The starting design is a nanobody of 121 residues, modelled against an arsenite-dependent repressor from Ferroplasma (the sequence may be one domain of the protein).

Target sequence: MEKIRDVNIYKMLSDEIRLHIMKLLSEKDMPVSDIVNALNIEQPLISHKLKELRENGMTISRKSGKNIIYSISDTLLEDVLRVTENAGNKLDLACNCVECDNNDK

Starting nanobody: QVQLVESGGGLVQAGGSLRLSCAASGFTGKVVNSAWYRQAPGKEREWVAAIWLFIGLLRYADSVKGRFTISRDNAKNTVYLQMNSLKPEDTAVYYCNVVELRKDEGVRNYWGQGTQVTVSA

Predicted starting complex, target first:
Amino acid sequence: MEKIRDVNIYKMLSDEIRLHIMKLLSEKDMPVSDIVNALNIEQPLISHKLKELRENGMTISRKSGKNIIYSISDTLLEDVLRVTENAGNKLDLACNCVECDNNDK
Amino acid sequence: QVQLVESGGGLVQAGGSLRLSCAASGFTGKVVNSAWYRQAPGKEREWVAAIWLFIGLLRYADSVKGRFTISRDNAKNTVYLQMNSLKPEDTAVYYCNVVELRKDEGVRNYWGQGTQVTVSA
């Protein structure tokens, strides 16, 4: 694997589908079928996004019977996801827009 | 046990509006997505709109962009579909879909029984 720099992490997380996949995997390891079912997006696109994540060191996989199980590659990436989510929520609260409120907070 | 109860369908003239509701209960895990699908007679079920809760993104099929709005009330566990400028081609049974991620069981999809929307010319 080539040296991974922080710009590569930001590039990977800037895509909405890749970000969603990473957030799913931060909750639970899962096969591609579960990711497809969670996002309701066609499998070829999900598989393409997973390939990009794996090639950039964001995910790893293991064989479990006939399935390939994906996981986040390092718990430090979970911290990145959490911090950026918190930052987004804080910035959203600072923007005086009517629809900035999110019931999830 | 998870329950989804849809309401708000009916008969409306072209150009009119309807608001669909999907009240959800019984989840033990995290809700990942909420969505609306529709199925016209003799056609396959098609996706209409979704909320990707984990990243806070709203998504719409091209055929409904600008006319339909999906929203969620987390306190009531209810997903809405505001349908404006309705056309006869919007006539279909509309289904609520919710995706749950359970720690020990993985991904579960739930579907409502459907609510009929009929748009007359």

Residues are numbered sequentially along each chain, not by an antibody scheme. Every structure and outcome here comes from computation, and none from an assay.

The nanobody's CDR2 loop lies against the target helix running through Glu16, His20 and Leu24. There, binder Trp52 rests on target Ile17, His20, Leu39 and Ile41, with binder Phe54 and Ile55 further along the helix. CDR3 covers the target's Glu27 to Met30 stretch and the region from Asp34 to Asn40. From CDR1, Lys30 forms a salt bridge with target Glu27, and Asn33 hydrogen-bonds to the backbone of target Ala38.

Each step mutates the running best, initially this design, and is compared with it.

## Step 1: Positions 52, 54 and 109

What happens with W52F and F54I in CDR2, plus N109Q in CDR3?

Prediction: The set is strongly deleterious. No reliable pose emerges, so new contacts cannot be read. Shrinking both aromatics may remove too much packing against the target's His20 helix, but their effects cannot be separated from that of lengthening Asn109.

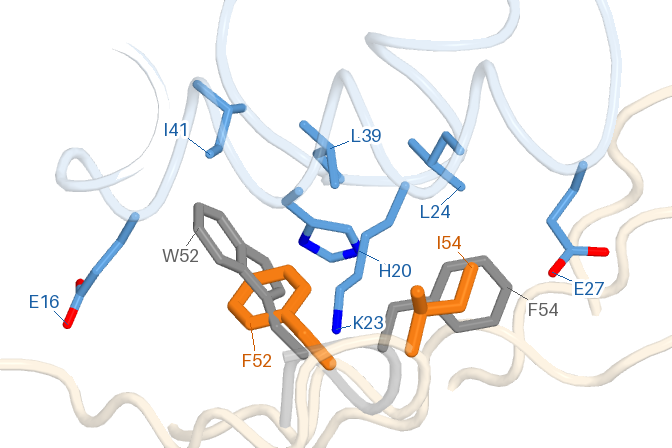
F54I and W52F near target His20, Leu24 and Leu39, with old side chains gray, new ones orange and target residues blue. Here and below, any dashes link polar atoms that lie close in one sampled model; some don't hold up in repeat predictions, and the text doesn't count them.

## Step 2: Positions 52, 104 and 106

How does the design fare with W52N, D104I and G106W?

Prediction: The effect is strongly negative, and the model cannot place the nanobody with confidence. Binder Asp104 and Gly106 only graze the target, whereas Trp52 covers a largely nonpolar patch. Losing that ring is a plausible cause, though bulk at 106 could also interfere.

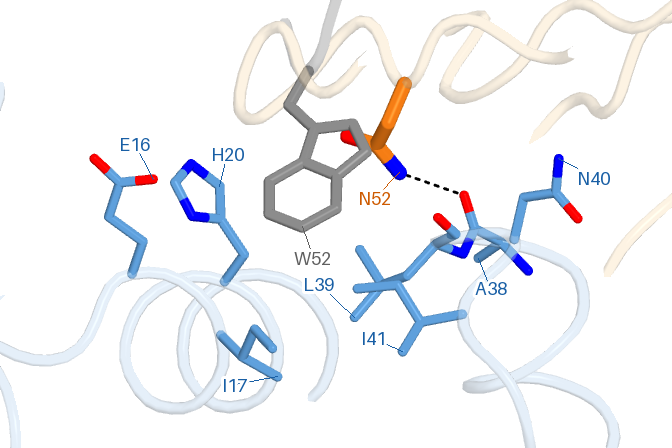
W52N beside target Ile17, His20, Leu39 and Ile41.

## Step 3: Positions 32, 105 and 106

What follows from V32I in CDR1 with E105A and G106P in CDR3?

Prediction: The combination is beneficial and becomes the running best. Ile32 only brushes target Leu24, on which Val32 rested. In CDR3, Ala105 and Arg102 make backbone hydrogen bonds to target Lys28, replacing one from Lys103. Binder Val107 gains a backbone bond to target Asp34, and Asn109 bonds to target Asn40. Proline may stiffen the loop in a useful shape, but no mutation can be credited alone.

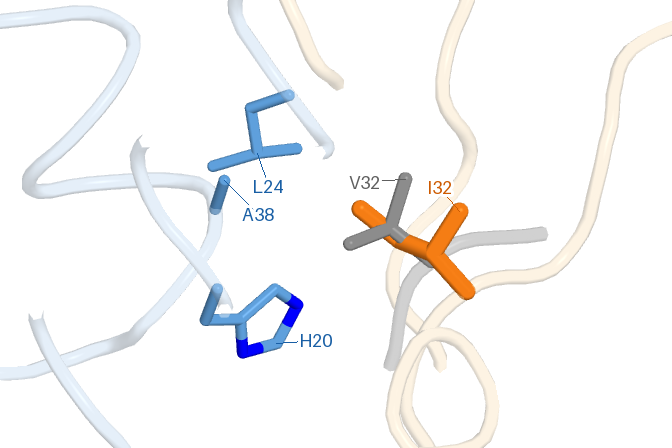
V32I near target His20, Leu24 and Ala38.

## Step 4: Positions 32, 99 and 109

What if I32V restores the original valine, alongside V99I and N109S?

Prediction: The result is unfavorable. The pose shifts, although Val32 packs against target Leu24 and Ala38, and Ile99 keeps its hold on Ala38. Ser109 loses the hydrogen bonds Asn109 makes to target Asn40 and the Asn37 backbone. Its shorter reach may be part of the cost.

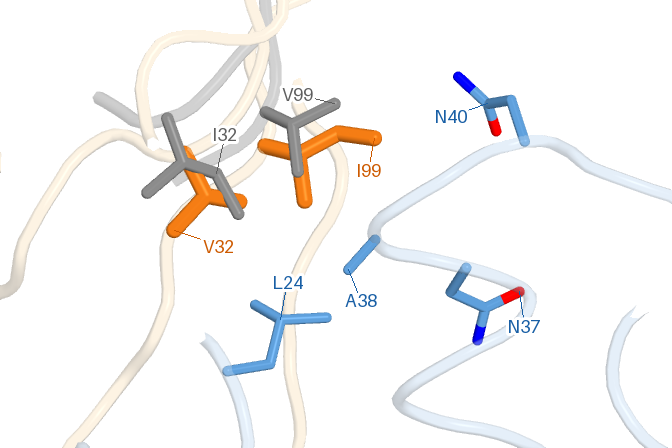
V99I and I32V with target Leu24, Asn37, Ala38 and Asn40.

## Step 5: Positions 33, 58 and 109

How do N33R, L58Y and N109V act together?

Prediction: They are computed to be highly unfavorable. Arg33 leans on target Asn40 instead of bonding to the Ala38 backbone, Val109 has no side-chain group for hydrogen bonding, and Tyr58 loses leucine's contact with target Asn96. The nanobody shifts, taking Trp52 off target Glu16, Ile17 and Ile41. The asparagines may help hold it in register.

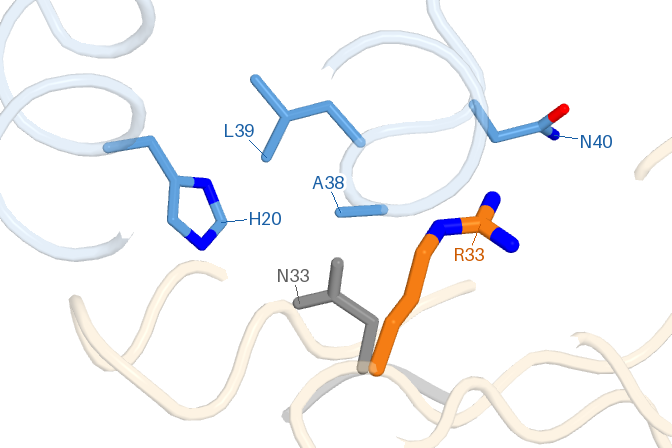
N33R near target His20, Ala38, Leu39 and Asn40.

## Step 6: Position 101

What does L101M do in CDR3?

Prediction: It is deleterious. Met101 keeps leucine's packing against target Glu27 and also reaches target Met30, so the contacts do not explain the loss. An added contact does not guarantee a better design.

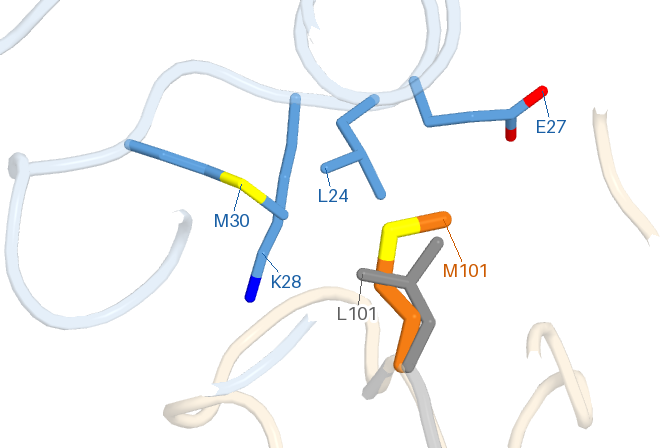
L101M among target Leu24, Glu27, Lys28 and Met30.

## Step 7: Position 54

What is the effect of F54M in CDR2?

Prediction: The effect is positive, and Met54 joins the running best. Like phenylalanine, it lies against target His20, Lys23, Leu24 and Glu27 and keeps the backbone hydrogen bond to Lys23. Binder Asn33 gains a bond to target His20. A flexible nonpolar chain may fit this helix face better than a rigid ring.

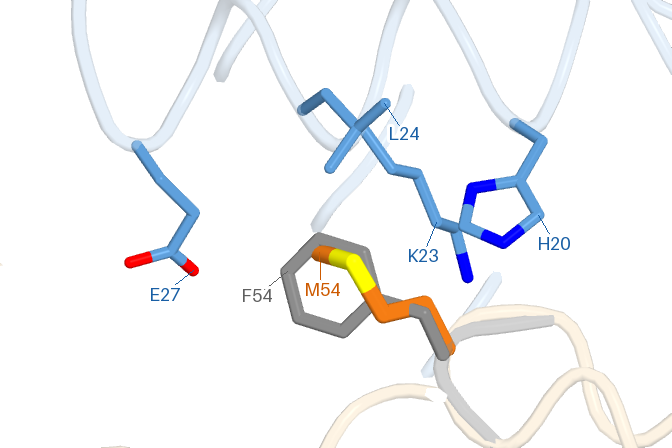
F54M against target His20, Lys23, Leu24 and Glu27.

## Step 8: Position 56

What comes of G56R in CDR2?

Prediction: The mutation is neutral and is not kept. Glycine has no lasting target contact, while Arg56 reaches a hydrogen bond with target Asn89. Binder Met54 meanwhile loses its packing on target Glu27, and the two changes may cancel.

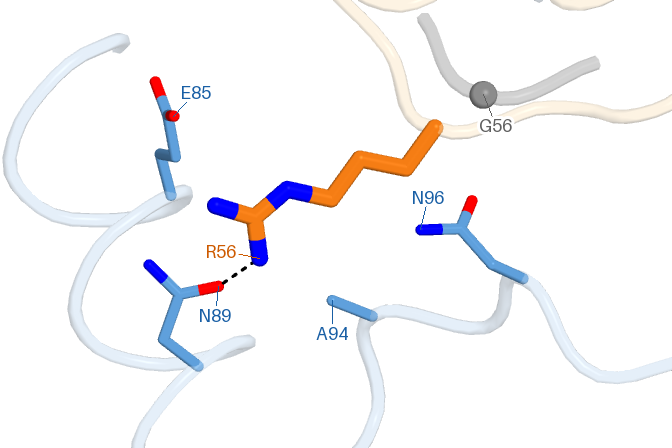
G56R near target Glu85, Asn89, Ala94 and Asn96.

## Step 9: Position 103

How does the charge reversal K103E fare in CDR3?

Prediction: It is computed to be unfavorable. Lysine and glutamate alike only skim target Lys28, so no useful charge pair appears. The contacts leave the decline unexplained.

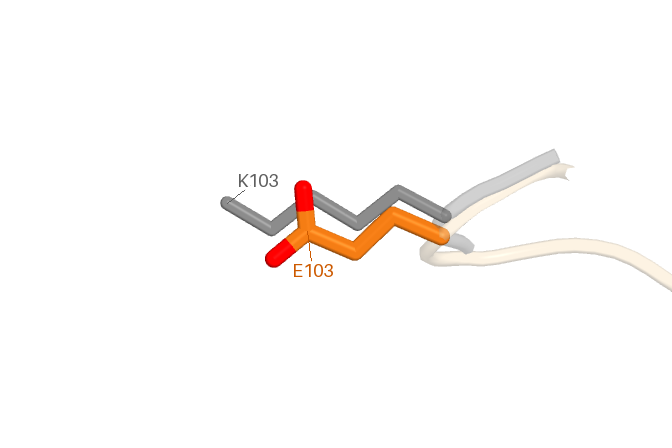
K103E, with no target residue close enough to be drawn.

## Step 10: Position 33

What happens with N33K in CDR1?

Prediction: The effect is strongly negative. Asn33 bonds to target His20 and the Ala38 backbone, whereas Lys33 bonds to target Asn40 and the Leu39 backbone. Binder Trp52 also loses contact with Leu39. Together with the arginine in step 5, this suggests that long, positive side chains overshoot a site suited to a short amide.

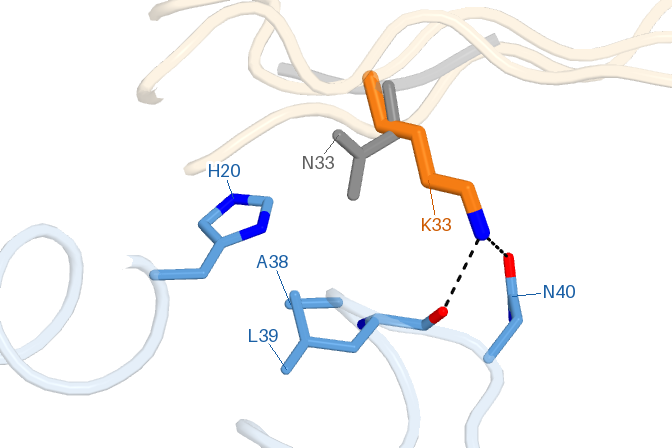
N33K beside target His20, Ala38, Leu39 and Asn40.

## Step 11: Positions 34, 56 and 57

What do S34M, G56R and L57A do in combination?

Prediction: They are beneficial, and all three enter the running best. Arg56 now adds a salt bridge with target Asp92 to its bond with Asn89. Ala57 gives up most of leucine's contact with target Glu16, which forms a salt bridge with binder Arg59. Binder Leu58 settles against target Lys105, while Met34, like serine, has no steady target contact.

Since G56R alone is neutral, the gain appears to need at least one companion. Trimming position 57 may leave room for both arginines to pair with acids.

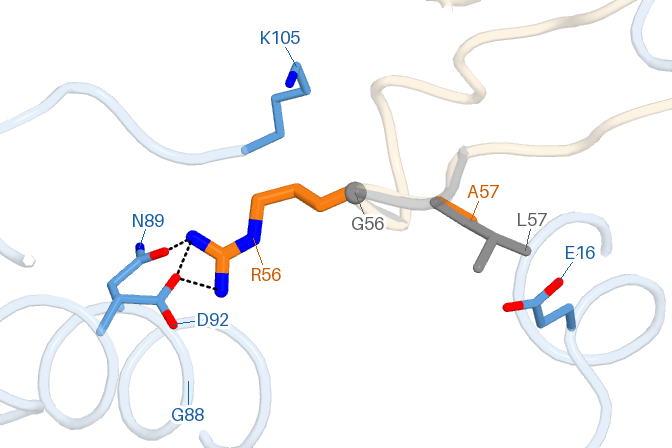
G56R and L57A near target Glu16, Asn89, Asp92 and Lys105.

## Step 12: Position 52

What does W52N do by itself?

Prediction: It is severely deleterious. Asn52 touches and hydrogen-bonds to target His20 but abandons Glu16, Ile17, Leu39 and Ile41. The pose moves, breaking the links from binder Asn33 to target Ala38 and from Arg56 to target Asp92. A small polar group seems unable to replace the indole's broad nonpolar surface.

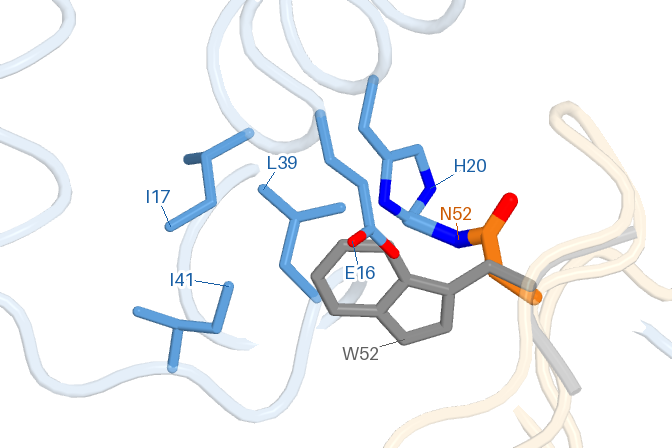
W52N with target Glu16, Ile17, His20, Leu39 and Ile41.

## Step 13: Position 55

How does I55Y affect the design?

Prediction: The outcome is strongly unfavorable. Tyr55 retains target Leu19 and Lys23 but loses isoleucine's contacts with Glu16 and His20. Binder Met54 also comes off His20. The ring is probably too large to nestle between these helical turns without disturbing its neighbor.

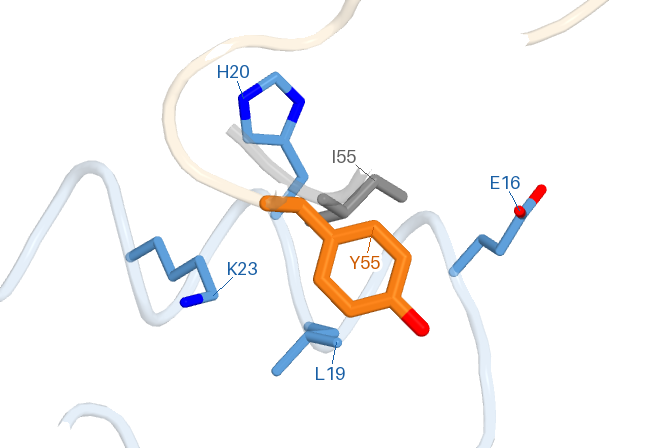
I55Y against target Glu16, Leu19, His20 and Lys23.

## Step 14: Positions 32, 54 and 105

What results from I32R, M54E and A105L?

Prediction: The effect is strongly negative, with no dependable pose. Glu54 would put an acid where methionine meets target Leu24 and Glu27, and Arg32 would bring a charge near nonpolar target Leu24 and Ala38. Either could be costly, and a contribution from Leu105 cannot be excluded.

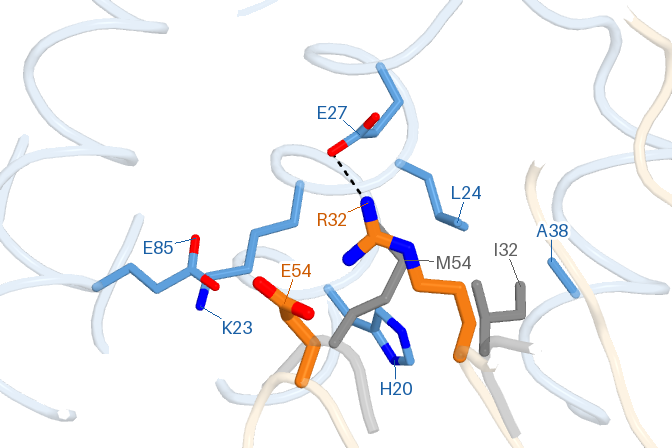
M54E and I32R near target His20, Leu24, Glu27 and Ala38.

## Step 15: Positions 52, 56 and 102

What about W52N combined with R56G and R102P?

Prediction: This set is highly deleterious, and the binding pose is uncertain. W52N is already very costly alone. In addition, Gly56 has no side chain to reach target Asn89 or Asp92, and proline may distort the binder backbone where it bonds to target Lys28.

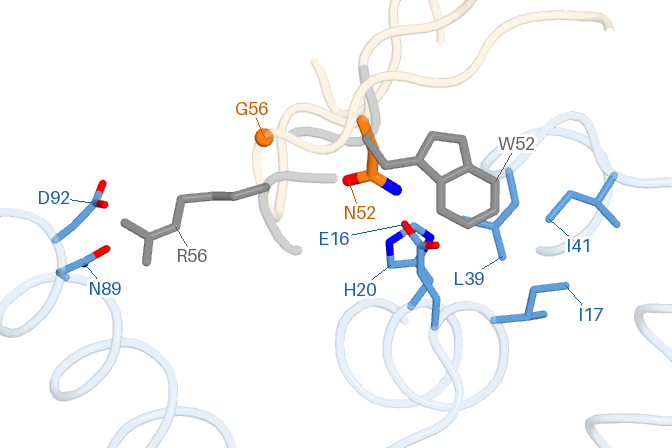
W52N and R56G with target His20, Leu39, Ile41, Asn89 and Asp92.

## Step 16: Position 99

How does V99S fare in CDR3?

Prediction: It is unfavorable. Ser99 trades valine's packing on target Ala38 for a hydrogen bond to the target's Asn37 backbone. Binder Asn109 loses its bond to target Asn40, although binder Tyr37 gains one. Nonpolar cover for Ala38 seems to be worth more here than the new polar contacts.

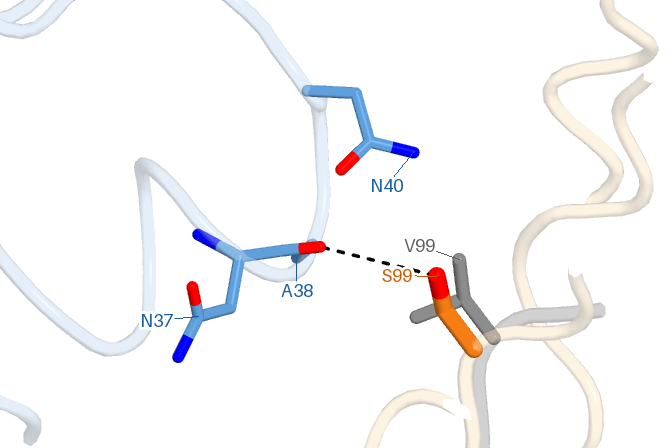
V99S near target Asn37, Ala38 and Asn40.

## Step 17: Positions 52, 101 and 105

What is the result of W52Y, L101G and A105D?

Prediction: The combination is strongly deleterious, and the model settles on no trustworthy arrangement. Tyr52 offers a smaller ring, Gly101 removes the side chain resting on target Glu27, and Asp105 adds charge to CDR3. The blame cannot be divided, though tyrosine, like phenylalanine, may cover too little of tryptophan's patch.

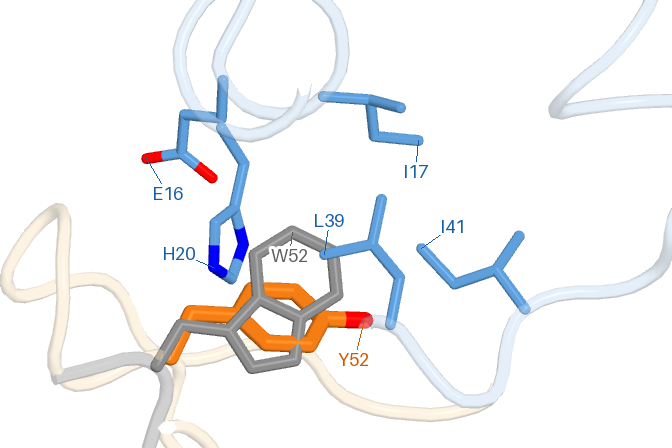
W52Y beside target Glu16, Ile17, His20, Leu39 and Ile41.

## Step 18: Position 107

What does V107Y do in CDR3?

Prediction: The effect is strongly negative. Tyr107 still touches target Asp34 and now packs and hydrogen-bonds with Asn37, but it loses valine's contact with Ala38 and the backbone bond to Asp34. The links from binder Asn109 to target Asn40 and from Arg59 to target Glu16 also disappear. The bulky ring may unsettle the wider interface.

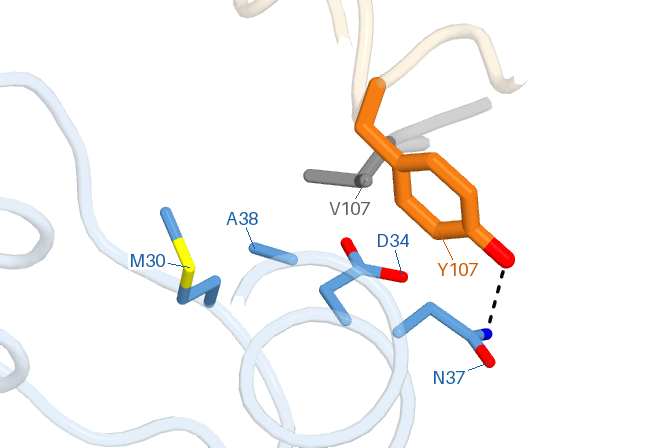
V107Y near target Met30, Asp34, Asn37 and Ala38.

## What this target wants

The best design overall comes from step 11 and carries V32I, S34M, F54M, G56R, L57A, E105A and G106P. It is predicted to be far better than the start, with a confidently modelled interface.

Final nanobody: QVQLVESGGGLVQAGGSLRLSCAASGFTGKVINMAWYRQAPGKEREWVAAIWLMIRALRYADSVKGRFTISRDNAKNTVYLQMNSLKPEDTAVYYCNVVELRKDAPVRNYWGQGTQVTVSA

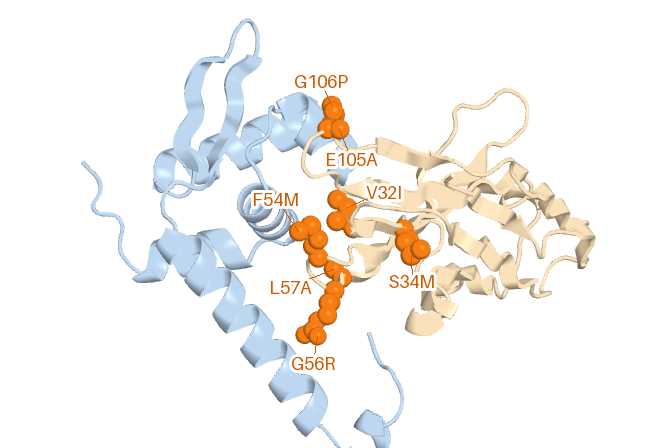
The whole final complex, with the target pale blue, the binder pale orange and side chains that differ from the start as orange spheres.

The predictions favor a nonpolar CDR2 core. Tryptophan at 52 covers target Ile17, His20, Leu39 and Ile41, while flexible methionine at 54 and compact isoleucine at 55 fit along the His20 helix. They also favor small valines at 99 and 107 over target Ala38, and leucine over methionine at 101.

Around that core, the favored polar groups are a short asparagine at 33, bonding to target His20 and Ala38, and probably another at 109, bonding to target Asn37 and Asn40. Binder Lys30, Arg56 and Arg59 pair with target Glu27, Asp92 and Glu16, respectively, with Arg56 helping only in the company of Met34 and Ala57. Ala105 and Pro106, supported only as a group with Ile32, accompany CDR3 backbone bonds to target Lys28 and Asp34.

The predictions argue against shrinking Trp52, placing tyrosine at 55 or 107, putting a long positive chain at 33, making 99 polar or reversing the charge at 103. On this surface, a new hydrogen bond is not expected to repay the packing given up to make it.